A nanobody against a Bacteroidota helix-turn-helix regulator

The surface that the nanobody covers on this helix-turn-helix transcriptional regulator from Bacteroidota is mostly helical. It joins a helix near the start of the chain to a loop and helix near the end, mixing hydrophobic side chains with charged ones. All structures and binding effects described here come from computation, and none has been measured.

Target sequence: MPVMLSAVVEAKKEELGVTQKGLASILGIGAPKLSQILNGKRDPDVGFLKSLHQKLGIDGNFILEKV

Starting nanobody: QVQLVESGGGSVQAGGSLRLSCAASGNTFSRSILGWFRQAPGKEREGVAALLSSSGRAYYADSVKGRFTVSLDNAKNTVYLQMNSLKPEDTALYYCAAERLERNSSGRYSPSSSYWGQGTQVTVSA

In silico complex, binder last:
Amino acid sequence: MPVMLSAVVEAKKEELGVTQKGLASILGIGAPKLSQILNGKRDPDVGFLKSLHQKLGIDGNFILEKV
Amino acid sequence: QVQLVESGGGSVQAGGSLRLSCAASGNTFSRSILGWFRQAPGKEREGVAALLSSSGRAYYADSVKGRFTVSLDNAKNTVYLQMNSLKPEDTALYYCAAERLERNSSGRYSPSSSYWGQGTQVTVSA
Repeated sequence: MPVMLSAVVEAKKEELGVTQKGLASILGIGAPKLSQILNGKRDPDVGFLKSLHQKLGIDGNFILEKV
Repeated sequence: QVQLVESGGGSVQAGGSLRLSCAASGNTFSRSILGWFRQAPGKEREGVAALLSSSGRAYYADSVKGRFTVSLDNAKNTVYLQMNSLKPEDTALYYCAAERLERNSSGRYSPSSSYWGQGTQVTVSA
């Protein structure tokens, strides 16, 4: 499980005052996909990482870590 | 501009403990994700622990859960990583990092503000 990615997602949920479903909507993905990524059942794809950067302003270098 | 300086690394026998420190200068850790990473020889960098400075919520890699604790002393602008029950597999160069959680107007994009330390070596002997 990517530790920094989980921390980023939770931090943004708190900052924006949204649920995980609401954050998935902001990122343009289904809530099940976001849940699977966060619990390690699904690898983040390029589109997800681009949405994190474009929608949430997250530095890719901070969240890129070993799979 | 924030500068991060790690300290507290060293050599210890398996089962031992070390506390790493990461001191920030030039600014505070407000509204930040504070992270500890490590990189062992021949391996890719991996995230070890993270702390949300605003809520105090912490996250850990499965390999360190129950053994490592991340904490923040706001008065000293210092993040700690308490490492207990150390194993030879924990041998690595440890880095602290901070990601500033700033929104520009509307929150659509903001300059990425990542700050990284130079690293402190931890060596755990069997």

Numbering runs sequentially along each chain, without an antibody scheme. At the start, the binder's Ile33, Leu52 and Tyr59 lie against the first helix around the target's Ala7, while framework and CDR3 residues gather on the target's Phe62. Each variant is made from, and compared with, the best design so far.

The first variant, Ile33Leu, ranks worse. In CDR1, the isoleucine packs against the target's Ala7, Val8, Ala11 and Phe62, whereas the variant cannot be placed reliably. Leucine is equally hydrophobic but branches differently, which may matter in these surroundings.

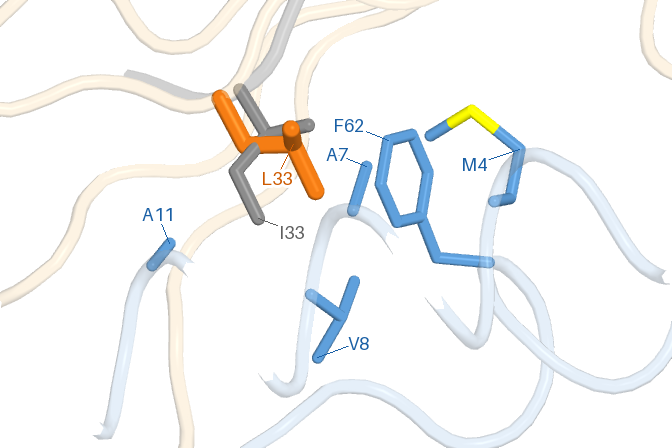
Ile33Leu is shown with the old side chain in gray, the new one in orange, and target Met4, Ala7, Val8, Ala11 and Phe62 in blue. Here and below, any dashes link polar atoms that lie close in one sampled model; a bond that most other predictions lack is treated as absent in the text.

Tyr59Gly is predicted to weaken binding greatly. The CDR2 tyrosine rests on the target's Ala7 and Glu10, and with glycine no dependable complex emerges. Removing the ring probably leaves this stretch of helix uncovered.

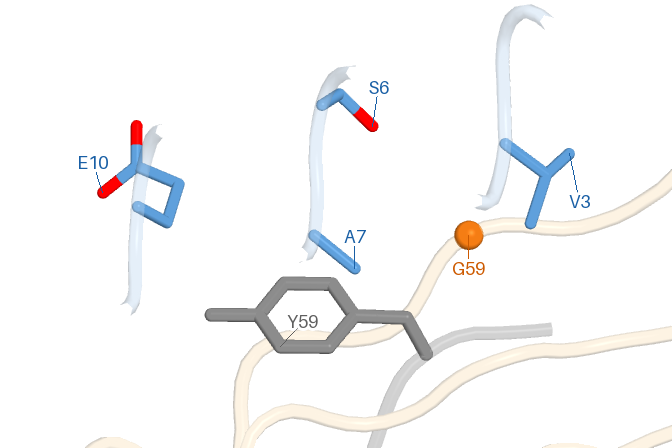
Tyr59Gly is shown with target Val3, Ser6, Ala7 and Glu10.

Arg57Tyr/Glu99Arg/Arg103Ile ranks far worse and has no clear binding mode. The original arginines only graze glutamates of the target, while the binder's Glu99 in CDR3 packs on target Phe62 and hydrogen-bonds to the backbone of target Asp59, despite their like charges. The loss cannot be assigned to any one mutation.

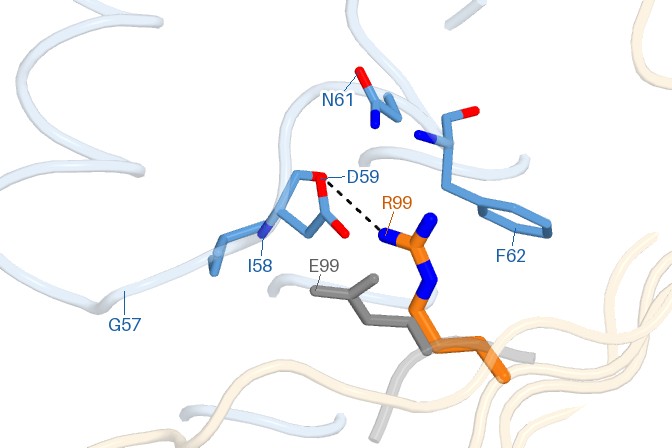
Glu99Arg is shown with target Gly57, Ile58, Asp59, Asn61 and Phe62.

With Tyr59Phe/Arg108His, the ranking is about the same, so neither mutation is kept. Phenylalanine retains the tyrosine's contacts and adds the target's Val3 and Ser6, while histidine in CDR3 brushes the target where arginine had no lasting contact. The binder shifts: its Ile33 gains target Met4, its Ala50 reaches Val3 and its Ser54 bonds to Glu14, but packing on target Ala11 and Phe62 is reduced. These changes seem to cancel.

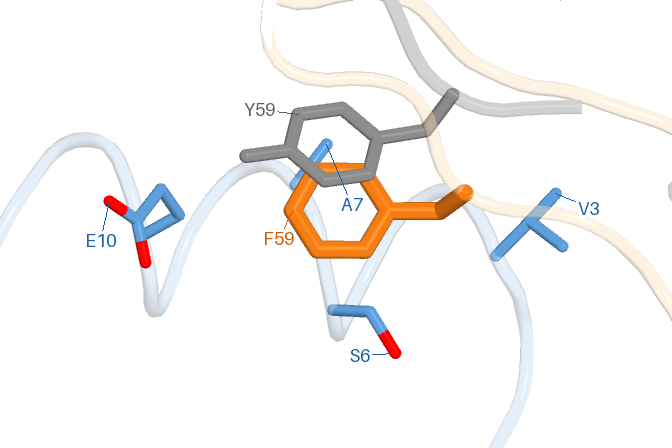
Tyr59Phe is shown with target Val3, Ser6, Ala7 and Glu10.

Leu52Phe is expected to be a much weaker binder. The CDR2 leucine fits against the target's Ala7, Glu10 and Ala11, and the variant finds no convincing position. Alanines let a partner approach a helix closely, so there may be no room for a ring.

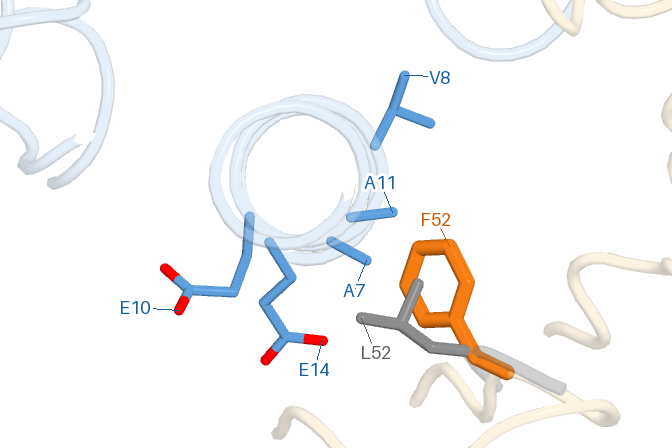
Leu52Phe is shown with target Ala7, Val8, Glu10, Ala11 and Glu14.

Gly35Asp/Leu101Phe also ranks far worse, with no reliable placement. The binder's Gly35 in CDR1 lies just within reach of target Met4, and its Leu101 in CDR3 skims target Ala11, Lys12 and Glu15. A charge beside methionine or extra bulk in the loop could be responsible.

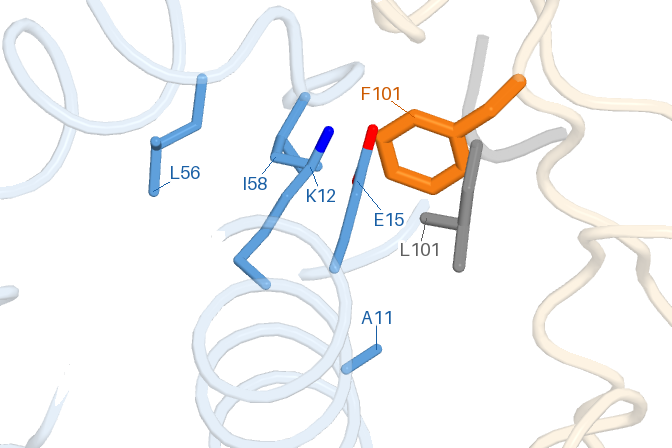
Leu101Phe is shown with target Ala11, Lys12, Glu15, Leu56 and Ile58, with the variant laid onto the earlier design's pose.

Tyr59Phe/Tyr109Leu is predicted to strengthen binding greatly and becomes the best design so far. Phenylalanine again spans the target's Val3, Ser6, Ala7 and Glu10. In CDR3, where Tyr109 had no stable contact, leucine packs on target Glu15 and makes backbone hydrogen bonds with Lys12 and Glu15. The binder shifts much as before, and its Arg31 loses a salt bridge to target Glu15. Since the earlier Tyr59Phe variant brought no gain, the newly anchored CDR3 is the likelier cause, although Tyr109Leu is not tested alone.

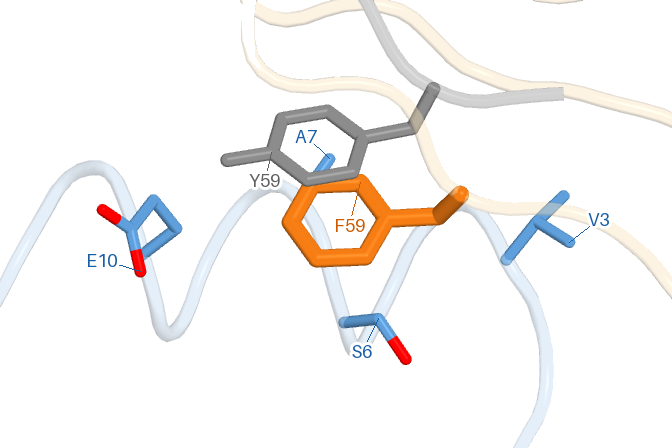
Tyr59Phe is shown with target Val3, Ser6, Ala7 and Glu10.

Gly35Phe/Arg108Tyr ranks far worse. Both replace glancing contacts with real packing, phenylalanine on the target's Met4 and Lys66, and tyrosine on its His53 and Gly57 through Asp59. However, the binder moves, its Ile33 leaving target Met4 and its Ala50 and Phe59 leaving target Val3. The added bulk appears to lever it off the start of the helix.

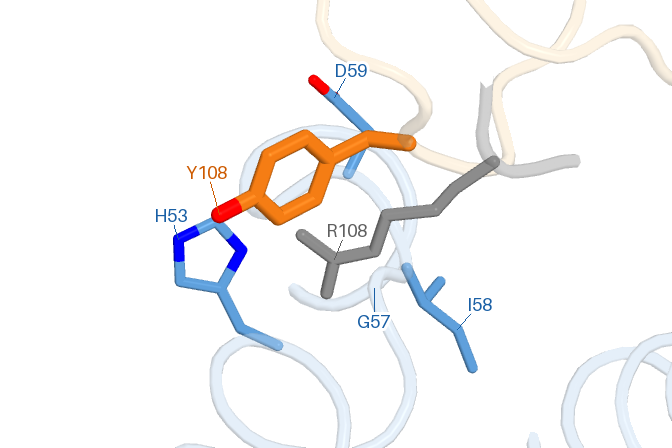
Arg108Tyr is shown with target His53, Gly57, Ile58 and Asp59, with the old binder laid onto the new pose.

A large predicted weakening of binding follows from Ile33Tyr. Isoleucine now sits on the target's Met4, Ala7 and Val8, and with tyrosine the complex is poorly defined. A large ring with a polar tip probably fits badly in this nonpolar patch.

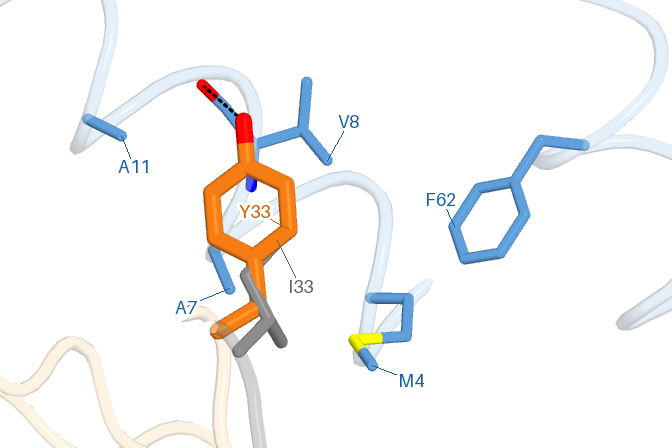
Ile33Tyr is shown with target Met4, Ala7, Val8, Ala11 and Phe62.

Ala50Val is likewise expected to be a much weaker binder. The CDR2 alanine touches the target's Val3, whereas valine yields no trustworthy arrangement. Even a small increase in volume seems too much here.

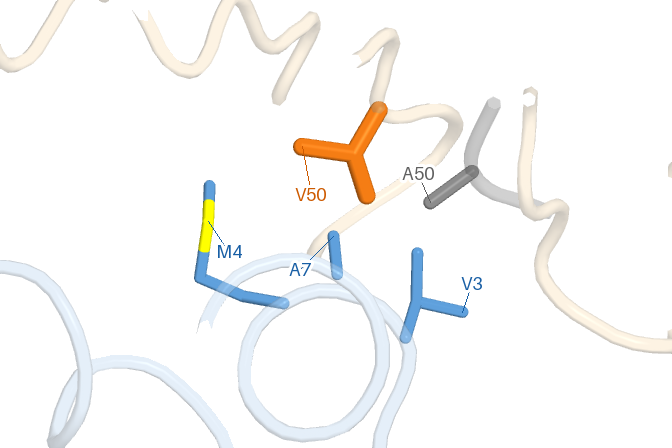
Ala50Val is shown with target Val3, Met4 and Ala7.

Arg57His/Phe59Met/Pro111Tyr ranks far worse. Histidine in CDR2 still touches the target's Glu10 but lacks arginine's salt bridge, and methionine falls short of target Val3. In CDR3, tyrosine keeps proline's packing on target Val8 and Phe62, trading Ile58 for Ala11. Elsewhere, the binder's Ser54 and Arg103 lose their bonds to target Glu14 and Glu15. New packing apparently fails to repay these polar losses.

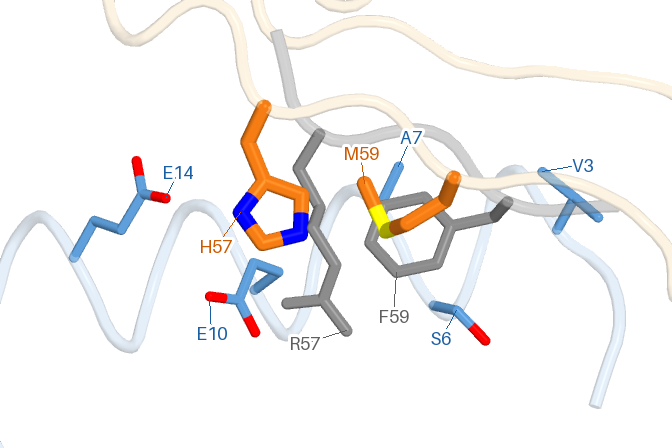
Phe59Met and Arg57His are shown with target Val3, Ser6, Ala7, Glu10 and Glu14.

Gly35Gln/Phe59Tyr/Asn104Tyr is predicted to weaken binding sharply, and its placement is uncertain. The binder's Gly35 and its CDR3 residue Asn104 had only marginal contacts, with target Met4 and Gly57 respectively, while its Phe59 covered the helix. Tyrosine served at position 59 in the starting design, so suspicion falls more on the other mutations, especially as every variant enlarging Gly35 fares badly.

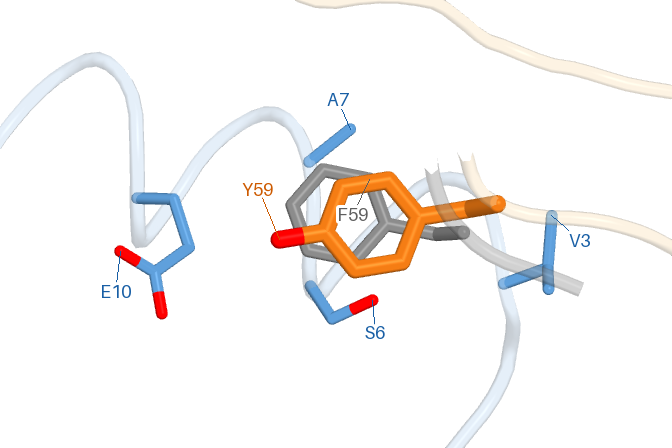
Phe59Tyr is shown with target Val3, Ser6, Ala7 and Glu10.

Arg57Tyr/Asn104Gln/Leu109Asn ranks far worse too, without a settled pose. Besides altering the peripheral Asn104, it removes the arginine that pairs with target Glu10 and the leucine that holds target Lys12 and Glu15. Either loss could matter.

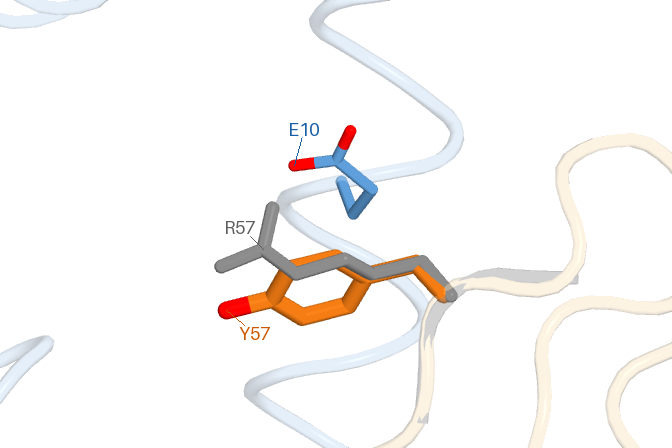
Arg57Tyr is shown with target Glu10, with the variant laid onto the earlier design's pose.

Arg103Lys/Leu109Asn is expected to be a weaker binder. Lysine keeps the charge but not the salt bridge to target Glu15, and asparagine gives up leucine's contacts to drift toward target His53 and Gln54. As the binder shifts, its Ser110 loses a hydrogen bond to target Gly57, and packing on target Val3 disappears. Together the mutations seem to loosen CDR3.

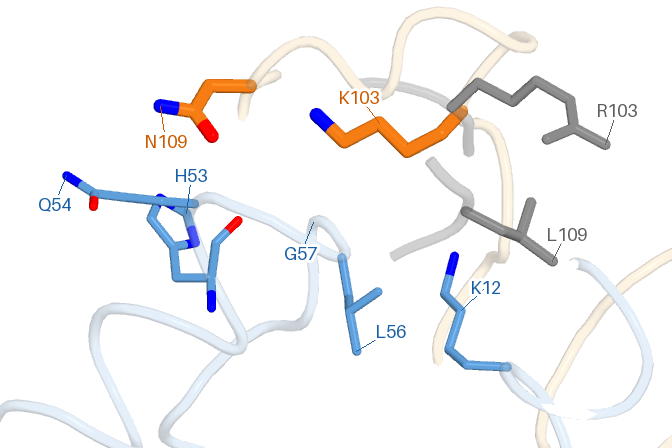
Leu109Asn and Arg103Lys are shown with target Lys12, His53, Gln54, Leu56 and Gly57, with the old binder laid onto the new pose.

Ser110Arg ranks worse. This CDR3 serine hydrogen-bonds to the backbone of the target's Gly57 and Asp59, while arginine merely brushes Gly57. A short polar side chain probably suits such a close approach, even with an acidic residue nearby.

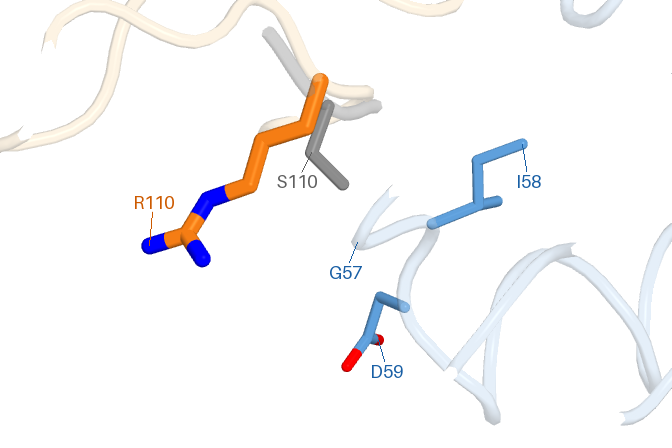
Ser110Arg is shown with target Gly57, Ile58 and Asp59.

Arg108Val is predicted to strengthen binding and is carried forward. Arginine hovered near the target's Lys12, Glu15 and Gln54 through Gly57 without engaging them, whereas valine packs on Gly57. The binder's Leu109 loses its backbone bond to target Glu15, but a compact side chain on the exposed glycine, and less positive charge near the lysines, may more than compensate.

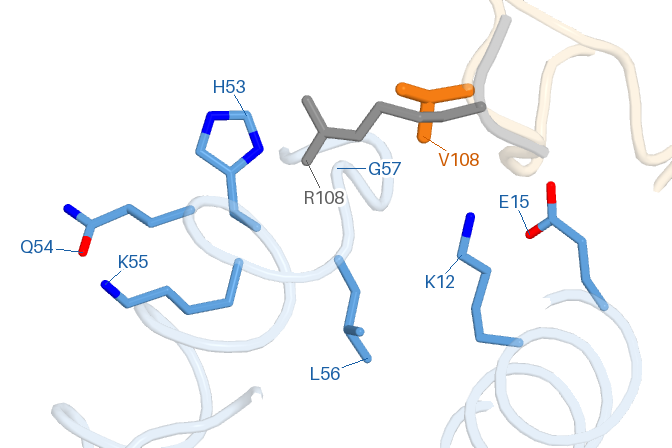
Arg108Val is shown with target Lys12, Glu15 and His53 through Gly57.

Phe59Asp/Arg103His ranks far worse. Aspartate retains only the target's Ser6 from the ring's broad footprint, and histidine loses the salt bridge to target Glu15. Both changes plausibly suit an acidic helix poorly, one adding negative charge and the other removing positive charge.

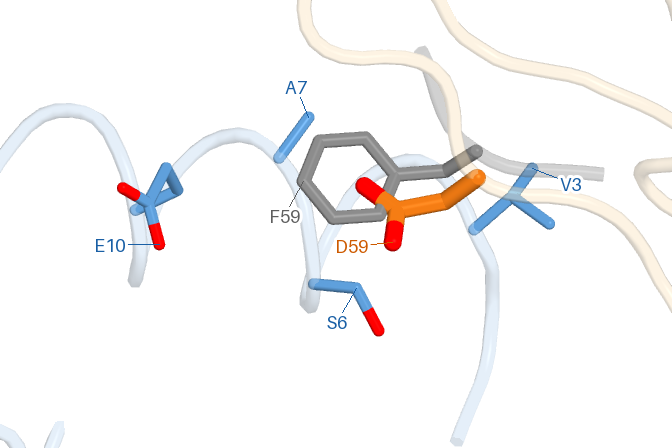
Phe59Asp is shown with target Val3, Ser6, Ala7 and Glu10.

Ile33Leu/Arg57Lys/Glu99Asp is expected to be a stronger binder and is kept. Leucine adds the target's Phe62 to Met4, Ala7 and Val8, and lysine preserves the salt bridge to target Glu10. Aspartate stays on Phe62 and gains a salt bridge to target Lys66, which the binder's Phe37 and Ser114 now also engage. No mutation can take sole credit. Ile33Leu alone ranked worse in the starting design, so its effect may depend on the shifted pose or its companions.

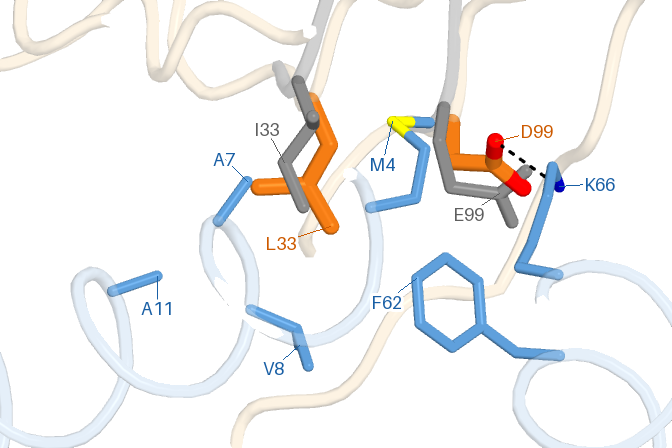
Ile33Leu and Glu99Asp are shown with target Met4, Ala7, Val8, Ala11, Phe62 and Lys66.

This variant is the best overall. It carries Ile33Leu/Arg57Lys/Tyr59Phe/Glu99Asp/Arg108Val/Tyr109Leu and ranks far better than the start, with a confidently predicted interface.

Final nanobody: QVQLVESGGGSVQAGGSLRLSCAASGNTFSRSLLGWFRQAPGKEREGVAALLSSSGKAFYADSVKGRFTVSLDNAKNTVYLQMNSLKPEDTALYYCAADRLERNSSGVLSPSSSYWGQGTQVTVSA

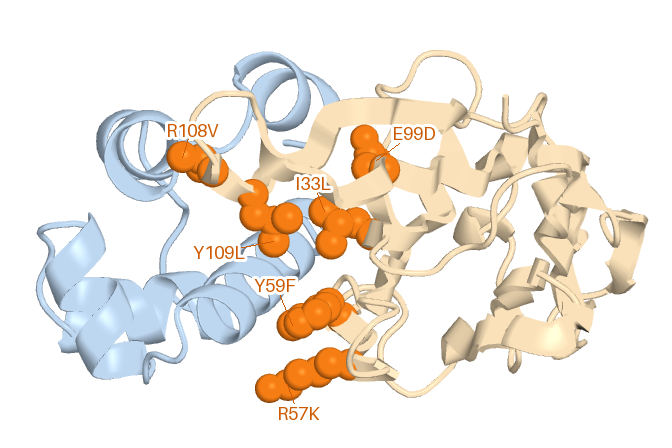
The whole final complex is shown with the target in pale blue, the binder in pale orange and the side chains that differ from the start as orange spheres.

The predictions favor close, modestly sized nonpolar residues over the target's Val3, Met4, Ala7, Val8, Ala11 and Phe62. On the binder, that means leucine or isoleucine at 33, alanine at 50, leucine at 52 and an aromatic ring at 59, probably with glycine left at 35. Around this core they favor complementary polar groups: a positive residue at 57 for target Glu10, serines at 54 and 55 for Glu14, arginine at 103 for Glu15 and aspartate at 99 for Lys66. In CDR3, they favor Leu109 against the first helix, with compact Val108 and Ser110 on the target's loop around Gly57. The changes to avoid are extra bulk in the core, loss of the ring at 59, a long side chain at 110, and new packing bought at the cost of the salt bridges.